The target is shikimate dehydrogenase (NADP(+)) from Acinetobacter, an enzyme on the route to the aromatic amino acids; the chain used here may be one domain of it. The binder is a nanobody, a single antibody domain that reaches its target mainly through three loops, CDR1 to CDR3. Every structure and every outcome here is computed; nothing has been measured at the bench.

The chemical problem is a mixed surface. Greasy leucines lie beside acids and bases, and a polar helix end runs into exposed backbone. A binder has to bury nonpolar side chains here without stranding charges or giving up hydrogen bonds.

Target sequence: MININGKTKLIALIGDPIEKAKTPELMNQLLEERGLLGEYIAIGFHISPEHLKDAIEGIKKIHNFVGAVVTMPHKQQIISLIDSCESEVKFIEACNLIYRQPDASLHGYNFDGVGFVAGLKSNGYVLKNKRCVLMGAGGAASAIAYALLAEECLELNILNRSHERAEKLKHHLLEAKFKNITIKINEKVVEHFDLLINATPLGMNETDPLPTTEDIIKKAKMVAECVVTVEKTKLLTLAEQHTQIHLGKAMLEGQLGLMLDLFVRGRR

Starting binder sequence: EVQLVESGGGLVQAGGSLRLSCAASGSISSALGMGWYRQAPGKQRVVVASINSFGSTDYSNSVKGRFTISRDNAKNTVYLQMNSLKPEDTAVYYCWLWETPSDDYWGQGTQVTVSS

A model of the two together, with the target as the first chain:
Amino acid sequence: MININGKTKLIALIGDPIEKAKTPELMNQLLEERGLLGEYIAIGFHISPEHLKDAIEGIKKIHNFVGAVVTMPHKQQIISLIDSCESEVKFIEACNLIYRQPDASLHGYNFDGVGFVAGLKSNGYVLKNKRCVLMGAGGAASAIAYALLAEECLELNILNRSHERAEKLKHHLLEAKFKNITIKINEKVVEHFDLLINATPLGMNETDPLPTTEDIIKKAKMVAECVVTVEKTKLLTLAEQHTQIHLGKAMLEGQLGLMLDLFVRGRR
Amino acid sequence: EVQLVESGGGLVQAGGSLRLSCAASGSISSALGMGWYRQAPGKQRVVVASINSFGSTDYSNSVKGRFTISRDNAKNTVYLQMNSLKPEDTAVYYCWLWETPSDDYWGQGTQVTVSS
């Protein structure tokens, strides 16, 4: 039986709605594996957008609150309610984690990009000097692109139906001034490369088209998925016939691993 | 700092089995990831099998169905069960542990030689 008492520290999931979110269960699973369940507990905080400001002000006064994972619809609004944040939050313009510092201030993070990277790294994949092809130019693609550049990948080829959106992302990434990185847009894929990443929503529904061609898939040493609504998307089912695959589940598990590490070990 | 010590390597005939062990000097229960790499003569070190903090495993295509990674948190040990060994599996096998976002550790390696 878990011992919940006055020493128990709180990790929250903040969102609206939250009853179907798996984050609290998965966080508590990790806590149990580490022998920390009861010392910490993860729980959902169902907070509507119009009450978020007041709730955050109250949460700052709860001394045993450690932090929260923040999900929709609060990822943008929360930024104006916290005290400081990491560079990736400013780049992505979304925050999915708040951490309570010793002085009670709240510091924001976005783990979407670094979580994707953590999933790869926990499976032993090294991103430095890798040639990457990224499909998409939306929020997930932006987060992942930023994280890939921070890992010092060699080349990033952004494939997106809207050339304009891909140009905007490239321009935004160049402003971050990462070193020794080549960013291409809709470049024809003629050579083998290291990592193909689906950062589009294609694959969430069984009827969705493939996000790219089999020809491109065959040239990748690994194909990675961000879609987590199914265990193995149509993209990955095709890809594993030719190459190594990386499931969307690994991104989620990597992200939660990093988040829990922060909550338990603290900021460095 | 965590030290990793591999054992269980050796010479085996094709079709045979070996079990590699990696003993860690500290707790492995909080590791972000753990795994086995191998380096064949004249080639790059490549990942063979991994296990993450949730216990989810992943394998390179060359070893799927033949190798199994597992861990024992109470003993701070990671294992690689290698079945149906092939001459192509000949390599130095390295244990790897990703403890924190900034810290990872490597063992010294253990030689596996598969004779035909």
């Amino acid at each position: 039986m878990i011992n919940i008492n006055g020493k128990t520290k709180l990790i929250a999931l903040i969102g609206d709605p939250i009853e179907k979110a798996k984050t609290p269960e998965l966080m508590n699973q990790l806590l149990e594996e580490r022998g920390l369940l009861g010392e910490y507990i993860a729980i959902g905080f169902h907070i509507s957008p119009e009450h978020l400001k007041d709730a955050i002000e109250g949460i700052k006064k709860i001394h045993n609150f450690v932090g929260a994972v923040v999900t929709m619809p609060h990822k943008q609004q929360i930024i104006s309610l916290i005290d400081s944040c990491e560079s990736e939050v400013k780049f992505i313009e979304a925050c999915n984690l708040i951490y309570r510092q010793p002085d009670a201030s709240l510091h924001g993070y976005n783990f979407d990009g670094v979580g994707f990277v953590a999933g790869l790294k926990s499976n032993g994949y090294v991103l430095k000097n890798k040639r990457c092809v990224l499909m998409g130019a939306g929020g997930a693609a932006s987060a992942i692109a930023y994280a890939l550049l921070a890992e010092e990948c060699l080349e990033l080829n952004i494939l997106n139906r809207s050339h304009e959106r891909a140009e905007k992302l490239k321009h935004h990434l160049l402003e971050a001034k990462f070193k020794n990185i080549t960013i291409k847009i809709n470049e024809k894929v003629v050579e083998h490369f290291d990592l193909l990443i689906n950062a589009t929503p294609l694959g969430m529904n069984e009827t969705d088209p493939l996000p790219t061609t089999e020809d491109i898939i065959k040239k990748a040493k690994m194909v990675a998925e961000c879609v987590v609504t199914v265990e193995k998307t149509k993209l990955l089912t095709l890809a594993e016939q030719h190459t190594q695959i990386h499931l969307g589940k690994a991104m989620l598990e990597g992200q939660l691993g990093l988040m829990l590490d922060l909550f338990v070990r603290g900021r460095r | 700092e965590v030290q990793l010590v591999e054992s269980g390597g050796g010479l085996v005939q094709a079709g045979g089995s070996l079990r590699l062990s990696c003993a860690a000097s500290g707790s492995i229960s909080s590791a972000l990831g753990m795994g086995w790499y191998r380096q064949a003569p004249g080639k790059q070190r490549v990942v063979v099998a991994s296990i993450n903090s949730f216990g989810s495993t992943d394998y390179s295509n060359s070893v799927k169905g033949r190798f199994t990674i597992s861990r024992d948190n109470a003993k701070n040990t990671v294992y690689l069960q290698m079945n149906s060994l092939k001459p192509e599996d000949t390599a130095v096998y390295y244990c790897w542990l990703w403890e924190t976002p900034s810290d990872d550790y490597w063992g010294q390696g253990t030689q596996v030689t598969v004779s035909s």

Residues are numbered sequentially along each chain. In the starting model, binder F54 in CDR2 packs against target L26, Q29, L30, E253 and L256. Binder N52 and S56 hydrogen-bond to target E253, and S50 to target N123. In CDR3, binder W96 and W98 cover the stretch from A118 to G124. The framework helps too: binder Y37 and N61 hydrogen-bond to the backbone of target G124 and T243.

Each candidate carries one or more mutations and is compared with the incumbent, the best design so far. The starting design is the first incumbent.

### S53->N and F54->H

This candidate mutates two neighbours in CDR2, and it is expected to be a much weaker binder. In the incumbent, S53 only grazes target L30 and G257, while F54 fills a largely nonpolar patch. The model finds no reliable placement for the candidate, so the new contacts are unknown. A likely reason is that histidine, smaller and more polar than phenylalanine, suits the leucines less well. The incumbent stays.

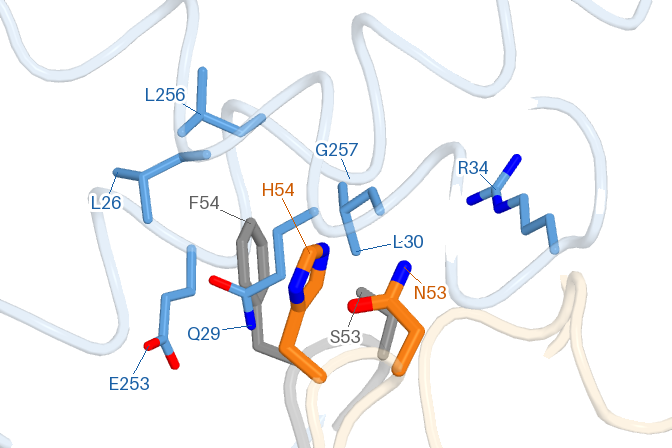
F54->H and S53->N, laid onto the earlier design's pose, with the old side chains gray, the new ones orange and target residues including L26, L30, E253 and L256 blue. Throughout, dashed lines are the polar contacts of just the one model drawn; the text counts only contacts that most of the models share.

### D58->F and E99->L

One mutation falls in CDR2 and one in CDR3, and together they bring a large predicted loss. D58 packs on target N123 in the incumbent; E99 sits near target R265 with little contact. Both mutations swap an acid for a nonpolar side chain. Without a dependable pose, the contacts do not explain the result or divide the blame. The incumbent is unchanged.

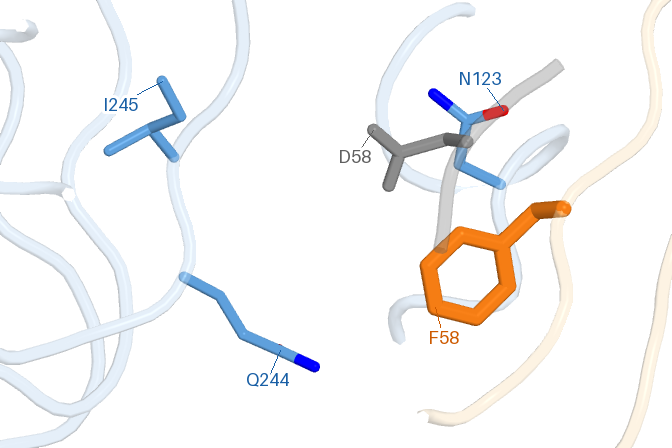
D58->F beside target N123, Q244 and I245.

### L32->I, D58->G and Y59->S

With one mutation in CDR1 and two in CDR2, this candidate is predicted to bind far more weakly. The incumbent's L32 packs on target G257 and L258, D58 packs on target N123, and Y59 makes a backbone hydrogen bond to target Q244. The candidate's own interface cannot be modelled with confidence. Glycine has no side chain to pack on N123, which may contribute, but three mutations arrive together and none can be singled out. The incumbent holds.

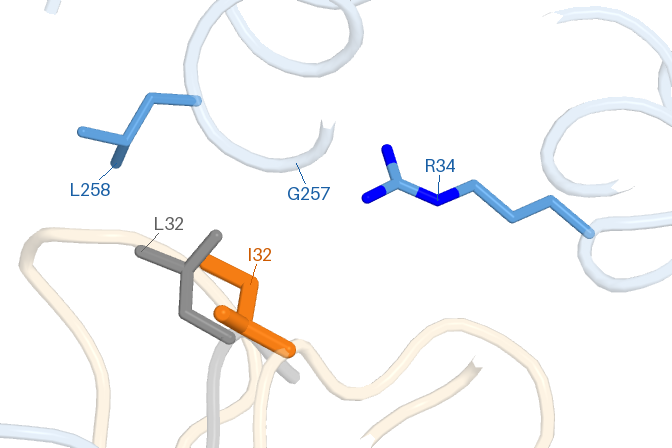
L32->I beside target R34, G257 and L258.

### S29->P, G33->A and F54->L

Two CDR1 mutations join one in CDR2, and predicted affinity is much lower. S29 lies near target E33 and R34, and G33 near target S122, both with only slight contact. F54 is the substantial contact, set among target L26, L30 and L256. Leucine stays nonpolar but is smaller and lacks the aromatic ring, so it probably covers less of that patch. No trustworthy pose emerges to test this, and the other two mutations may matter as well. The incumbent remains in place.

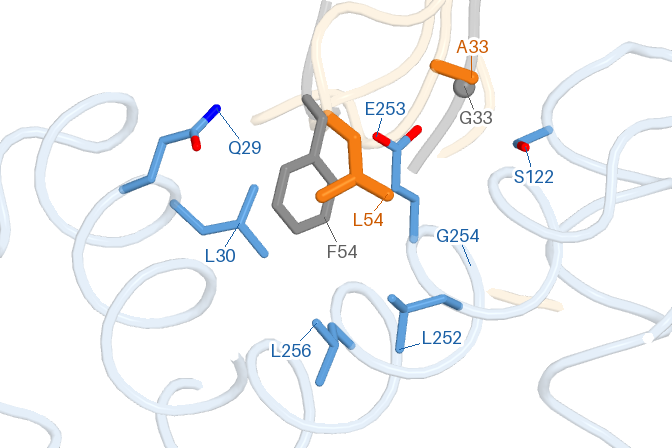
F54->L and G33->A, laid onto the earlier design's pose, near target L30, S122, E253 and L256.

### G33->Q and W98->A

Here CDR1 gains a long polar side chain and CDR3 loses a large aromatic one; the candidate is expected to be a far weaker binder. W98 packs on target A118, K121 and S122, whereas G33 does little more than approach S122. Alanine is too small to replace tryptophan's contact surface, which plausibly accounts for part of the loss. The share due to G33->Q is unknown, since the new pose is unreliable. The incumbent is kept.

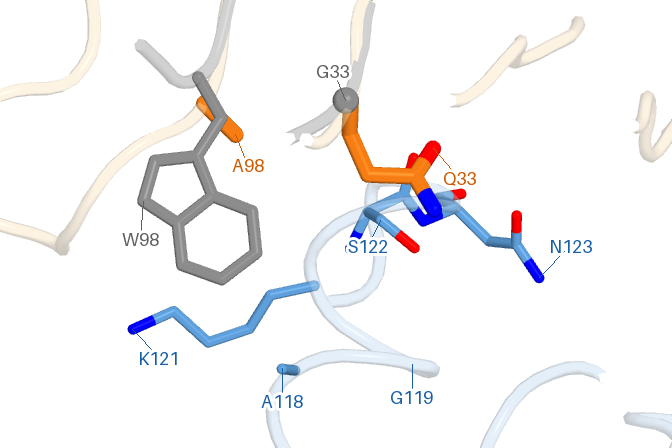
W98->A and G33->Q, laid onto the earlier design's pose, near target A118, K121, S122 and N123.

### S29->D and G33->T

Both mutations sit in CDR1, and the pair carries a large predicted loss. The incumbent has only light contact at either position: S29 near target E33 and R34, G33 near target S122. An acid at 29 would meet an acid and a base side by side, so charge alone gives no clear verdict. With no firm pose either, the cause stays open. The incumbent does not change.

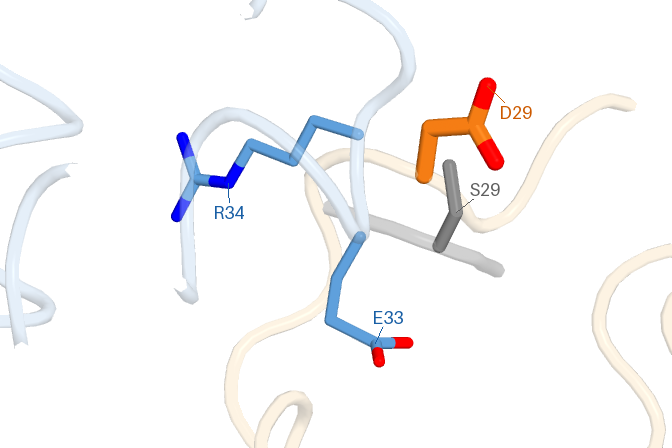
S29->D, laid onto the earlier design's pose, beside target E33 and R34.

### S29->L and S30->R

Two adjacent CDR1 serines are replaced, and the candidate is predicted to bind much more weakly. S30 is the busier of the two in the incumbent, packing on target R34 and hydrogen-bonding to target R265. Arginine would bring a positive charge towards two target arginines, so repulsion is a reasonable inference. The model gives no settled pose to confirm it, and S29->L may share the blame. The incumbent stands.

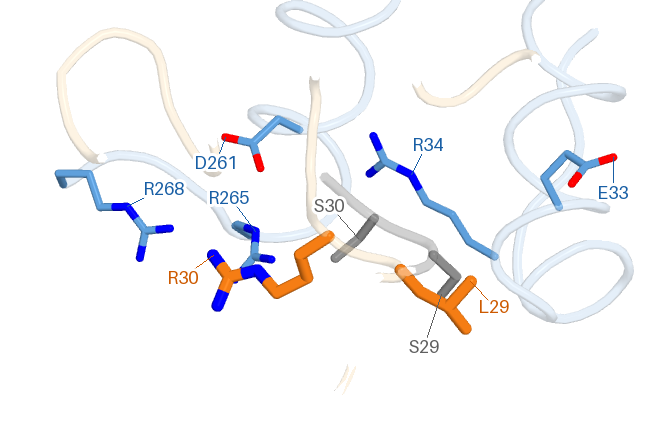
S30->R and S29->L, laid onto the earlier design's pose, near target E33, R34, D261 and R265.

### P101->L and S102->R

These neighbouring mutations near the end of CDR3 give a predicted gain. P101 merely skirts target K121, L258 and D261 in the incumbent, and S102 has no steady contact. In the candidate, L101 packs on target L258, a nonpolar match that may well help. R102 packs on target R268 but also lies close to R265, an apparent clash of like charges that the candidate tolerates. Elsewhere, W96 gains packing on target N123 and V47 loses its packing on G124. Both mutations are carried forward in the new incumbent.

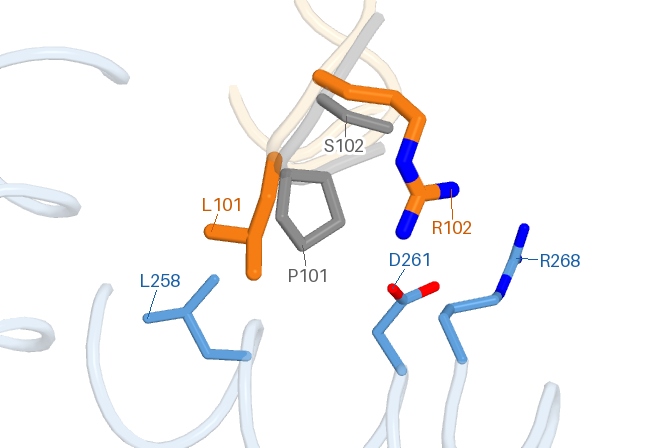
P101->L and S102->R near target L258, D261 and R268.

### S30->G and W98->L

One CDR1 side chain is removed and one CDR3 side chain shrinks; predicted affinity is higher. S30 packs on target R34 in the incumbent, and G30 retains only slight contact there. W98 covers target A118, K121 and S122, while L98 packs on K121 alone. Meanwhile L101 adds packing on target A118 and a backbone hydrogen bond to K121, and W96 gives up N123. Perhaps the smaller leucine leaves room for L101 to settle. The two mutations are not separated, and both join the incumbent.

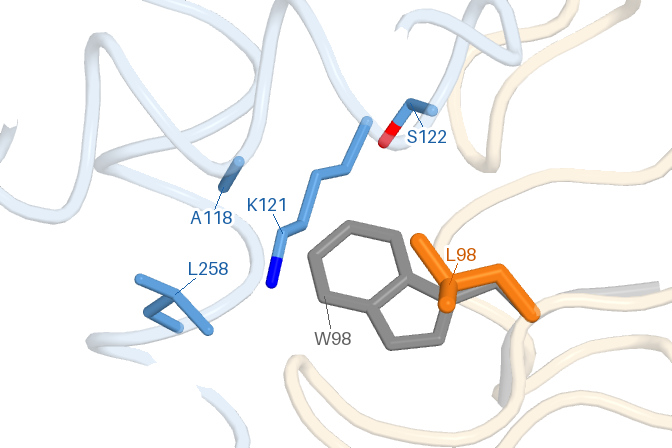
W98->L near target A118, K121, S122 and L258.

### A31->Y, D58->F and E99->L

This candidate puts one mutation in each CDR, and it is expected to be a stronger binder. Neither A31 nor E99 has a steady target contact, and neither do Y31 and L99. The visible change is at 58: D58 packs on target N123 alone, while F58 packs on N123, M222 and Q244. A large nonpolar ring suits the methionine better than an acid does, a likely contribution. L32 loses a backbone hydrogen bond to target S122. D58->F and E99->L fared badly together in the starting design; the contacts do not show why they do well here, with A31->Y and an altered background. All three mutations enter the incumbent.

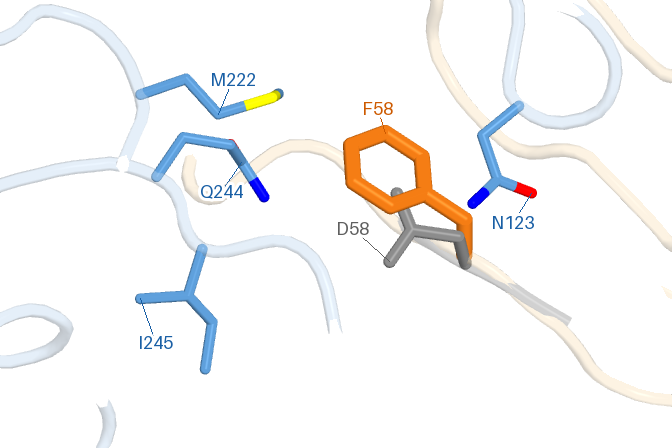
D58->F near target N123, M222, Q244 and I245.

### G33->Q and W96->T

The mutations touch CDR1 and CDR3, and the result is a large predicted loss. Q33 does find partners, packing on target S122 and hydrogen-bonding to N123. W96, however, packs on target S122 and G124, and T96 has no steady contact. V47 gains packing on target N123 and L98 on S122, while F58 loses M222. The simplest inference is that threonine is too small to replace the tryptophan, although Q33 may also disturb the fit. The incumbent is retained.

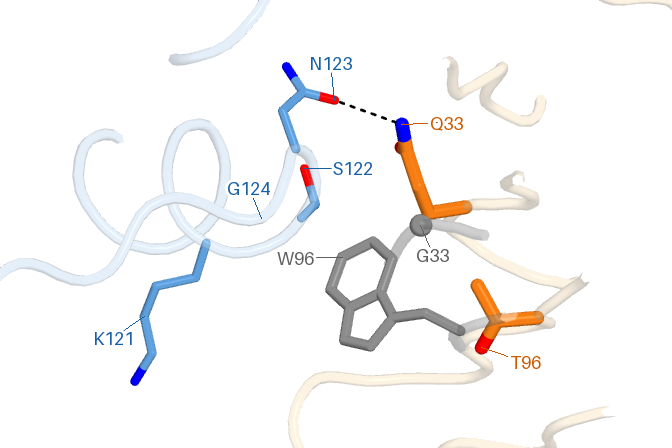
W96->T and G33->Q near target K121, S122, N123 and G124.

### S50->N and W96->E

With one mutation in CDR2 and one in CDR3, the candidate is predicted to bind more weakly. S50 hydrogen-bonds to target N123 and to the backbone of S122; N50 packs on both residues but shows neither hydrogen bond. E96 makes no steady contact where W96 packed on target S122 and G124, and Y37 loses its hydrogen bond to the backbone of G124. CDR1 picks up new contacts, with S29 and the backbone of G30 hydrogen-bonding to target R265 and L32 packing on G257. These apparently do not compensate for the lost contacts around S122 to G124. The incumbent continues.

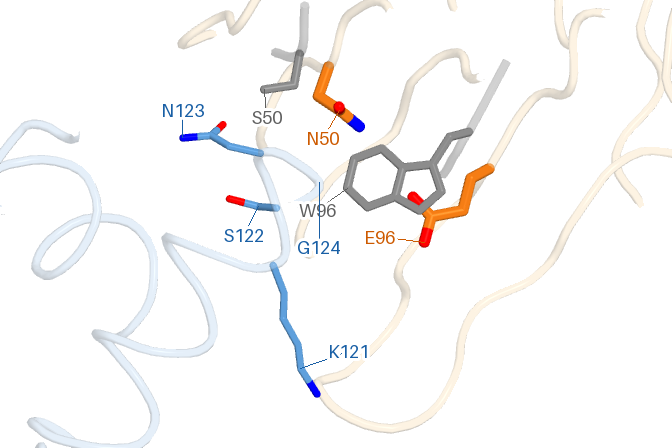
S50->N and W96->E near target K121, S122, N123 and G124.

### G33->L and L98->Q

A CDR1 glycine becomes nonpolar and a CDR3 leucine becomes polar; predicted affinity falls sharply. In the incumbent, G33 has slight contact with target S122 and L98 packs on K121. Glutamine is similar in length to leucine but polar, so it may be a poorer packing partner. That remains tentative, because the candidate's pose is uncertain and G33->L adds bulk of its own. The incumbent is not replaced.

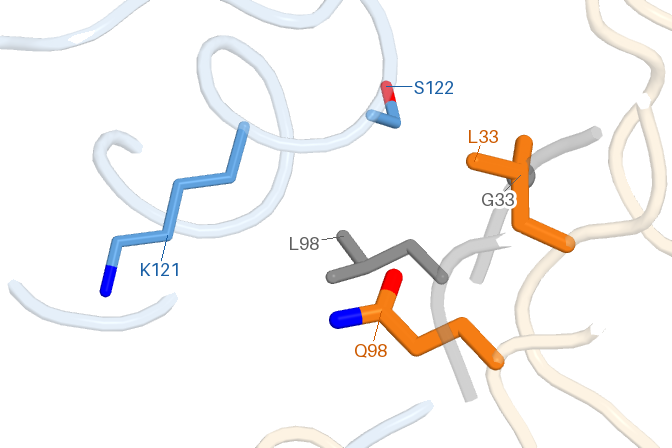
L98->Q and G33->L near target K121 and S122.

### G30->D, S50->G and S56->T

One CDR1 mutation and two in CDR2 add up to a predicted loss. D30 forms salt bridges with target R34 and R265, though it also sits close to the like-charged D261. T56 keeps the hydrogen bond to target E253 that S56 makes. G50 has no steady contact, so the hydrogen bonds from S50 to N123 and to the backbone of S122 disappear, a plausible source of the loss. L32 gains packing on target G257 and L101 on V114, while F58 loses Q244. The incumbent keeps its place.

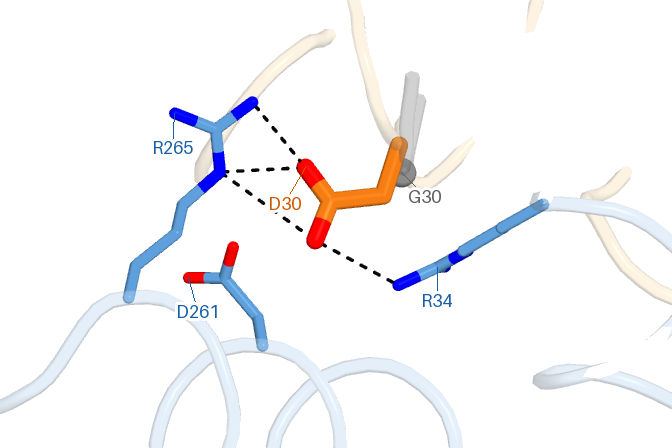
G30->D near target R34, D261 and R265.

### F54->H, F58->L and W96->I

Three aromatic side chains are replaced, two in CDR2 and one in CDR3, and the candidate is expected to be a much weaker binder. F54 packs on target L26, L30, E253 and L256; F58 on N123, M222 and Q244; W96 on S122 and G124. Every replacement is smaller, so reduced contact surface is the natural inference. No pose is reliable enough to show which one matters most. The incumbent is untouched.

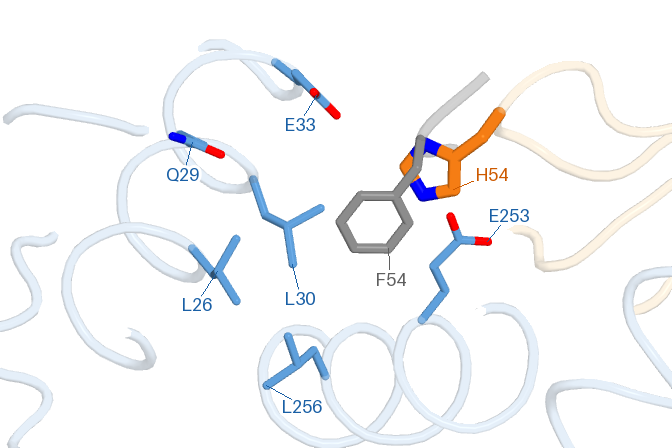
F54->H near target L26, L30, E253 and L256.

### G30->S and L98->W

These mutations restore the starting residues at both positions, in CDR1 and CDR3, and bring a large predicted loss. Locally the contacts grow: S30 packs on target R34, and W98 packs on A118, K121 and S122 where L98 has only K121. L32 also gains G257. But L101 loses A118, W96 loses G124 and F58 loses M222. The bulky tryptophan may crowd its neighbours, an inference that fits the earlier gain with leucine. The incumbent is carried through.

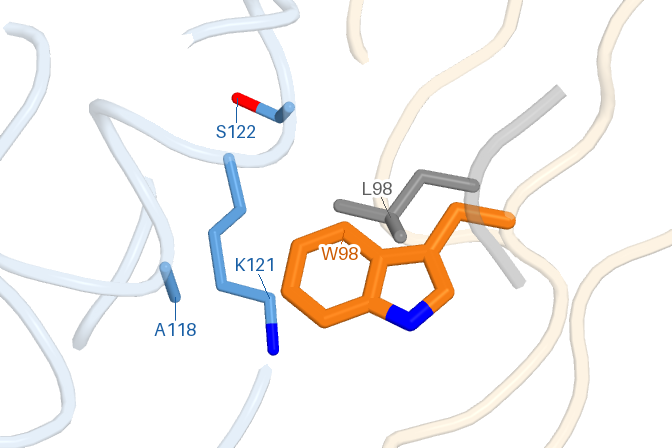
L98->W near target A118, K121 and S122.

### Where the sequence stands

The best design overall is the incumbent that first carries A31->Y, D58->F and E99->L, together with P101->L, S102->R, S30->G and W98->L. It is predicted to bind far more tightly than the starting design, and its modelled interface is confident.

Final binder sequence: EVQLVESGGGLVQAGGSLRLSCAASGSISGYLGMGWYRQAPGKQRVVVASINSFGSTFYSNSVKGRFTISRDNAKNTVYLQMNSLKPEDTAVYYCWLLLTLRDDYWGQGTQVTVSS

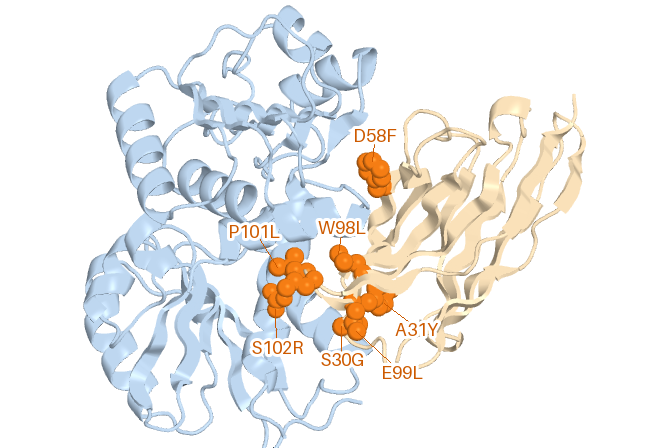
The whole final complex, with the target pale blue, the binder pale orange and the side chains that differ from the start shown as orange spheres.

### What this target wants from a binder

The predictions favor a large aromatic side chain at binder position 54, set among target L26, L30 and L256. Histidine and leucine there both appear in losing candidates, though always with other mutations. Position 96 favors tryptophan against target S122 and G124; threonine, glutamate and isoleucine all accompany losses.

At 98, a mid-sized nonpolar side chain looks best. Leucine does well alongside S30->G, whereas candidates with alanine, glutamine or a restored tryptophan do badly. Leucine at 101 then reaches target A118 and L258, though its benefit is never separated from that of S102->R. Phenylalanine at 58 suits target N123, M222 and Q244 in the later background, but not in the starting one.

Polar contacts matter as well. Serine at 50 is worth keeping for target N123 and the backbone of S122, since asparagine and glycine both come with losses. N52 and S56 serve target E253, while Y37 and N61 reach exposed backbone; of these four, only S56 is ever mutated, and threonine keeps its hydrogen bond.

The predictions advise against arginine at 30, near target R34 and R265, and against filling position 33, where every replacement of glycine belongs to a losing candidate. More contact at one position is no guarantee of a better design: restoring W98 adds local packing while its neighbours lose theirs.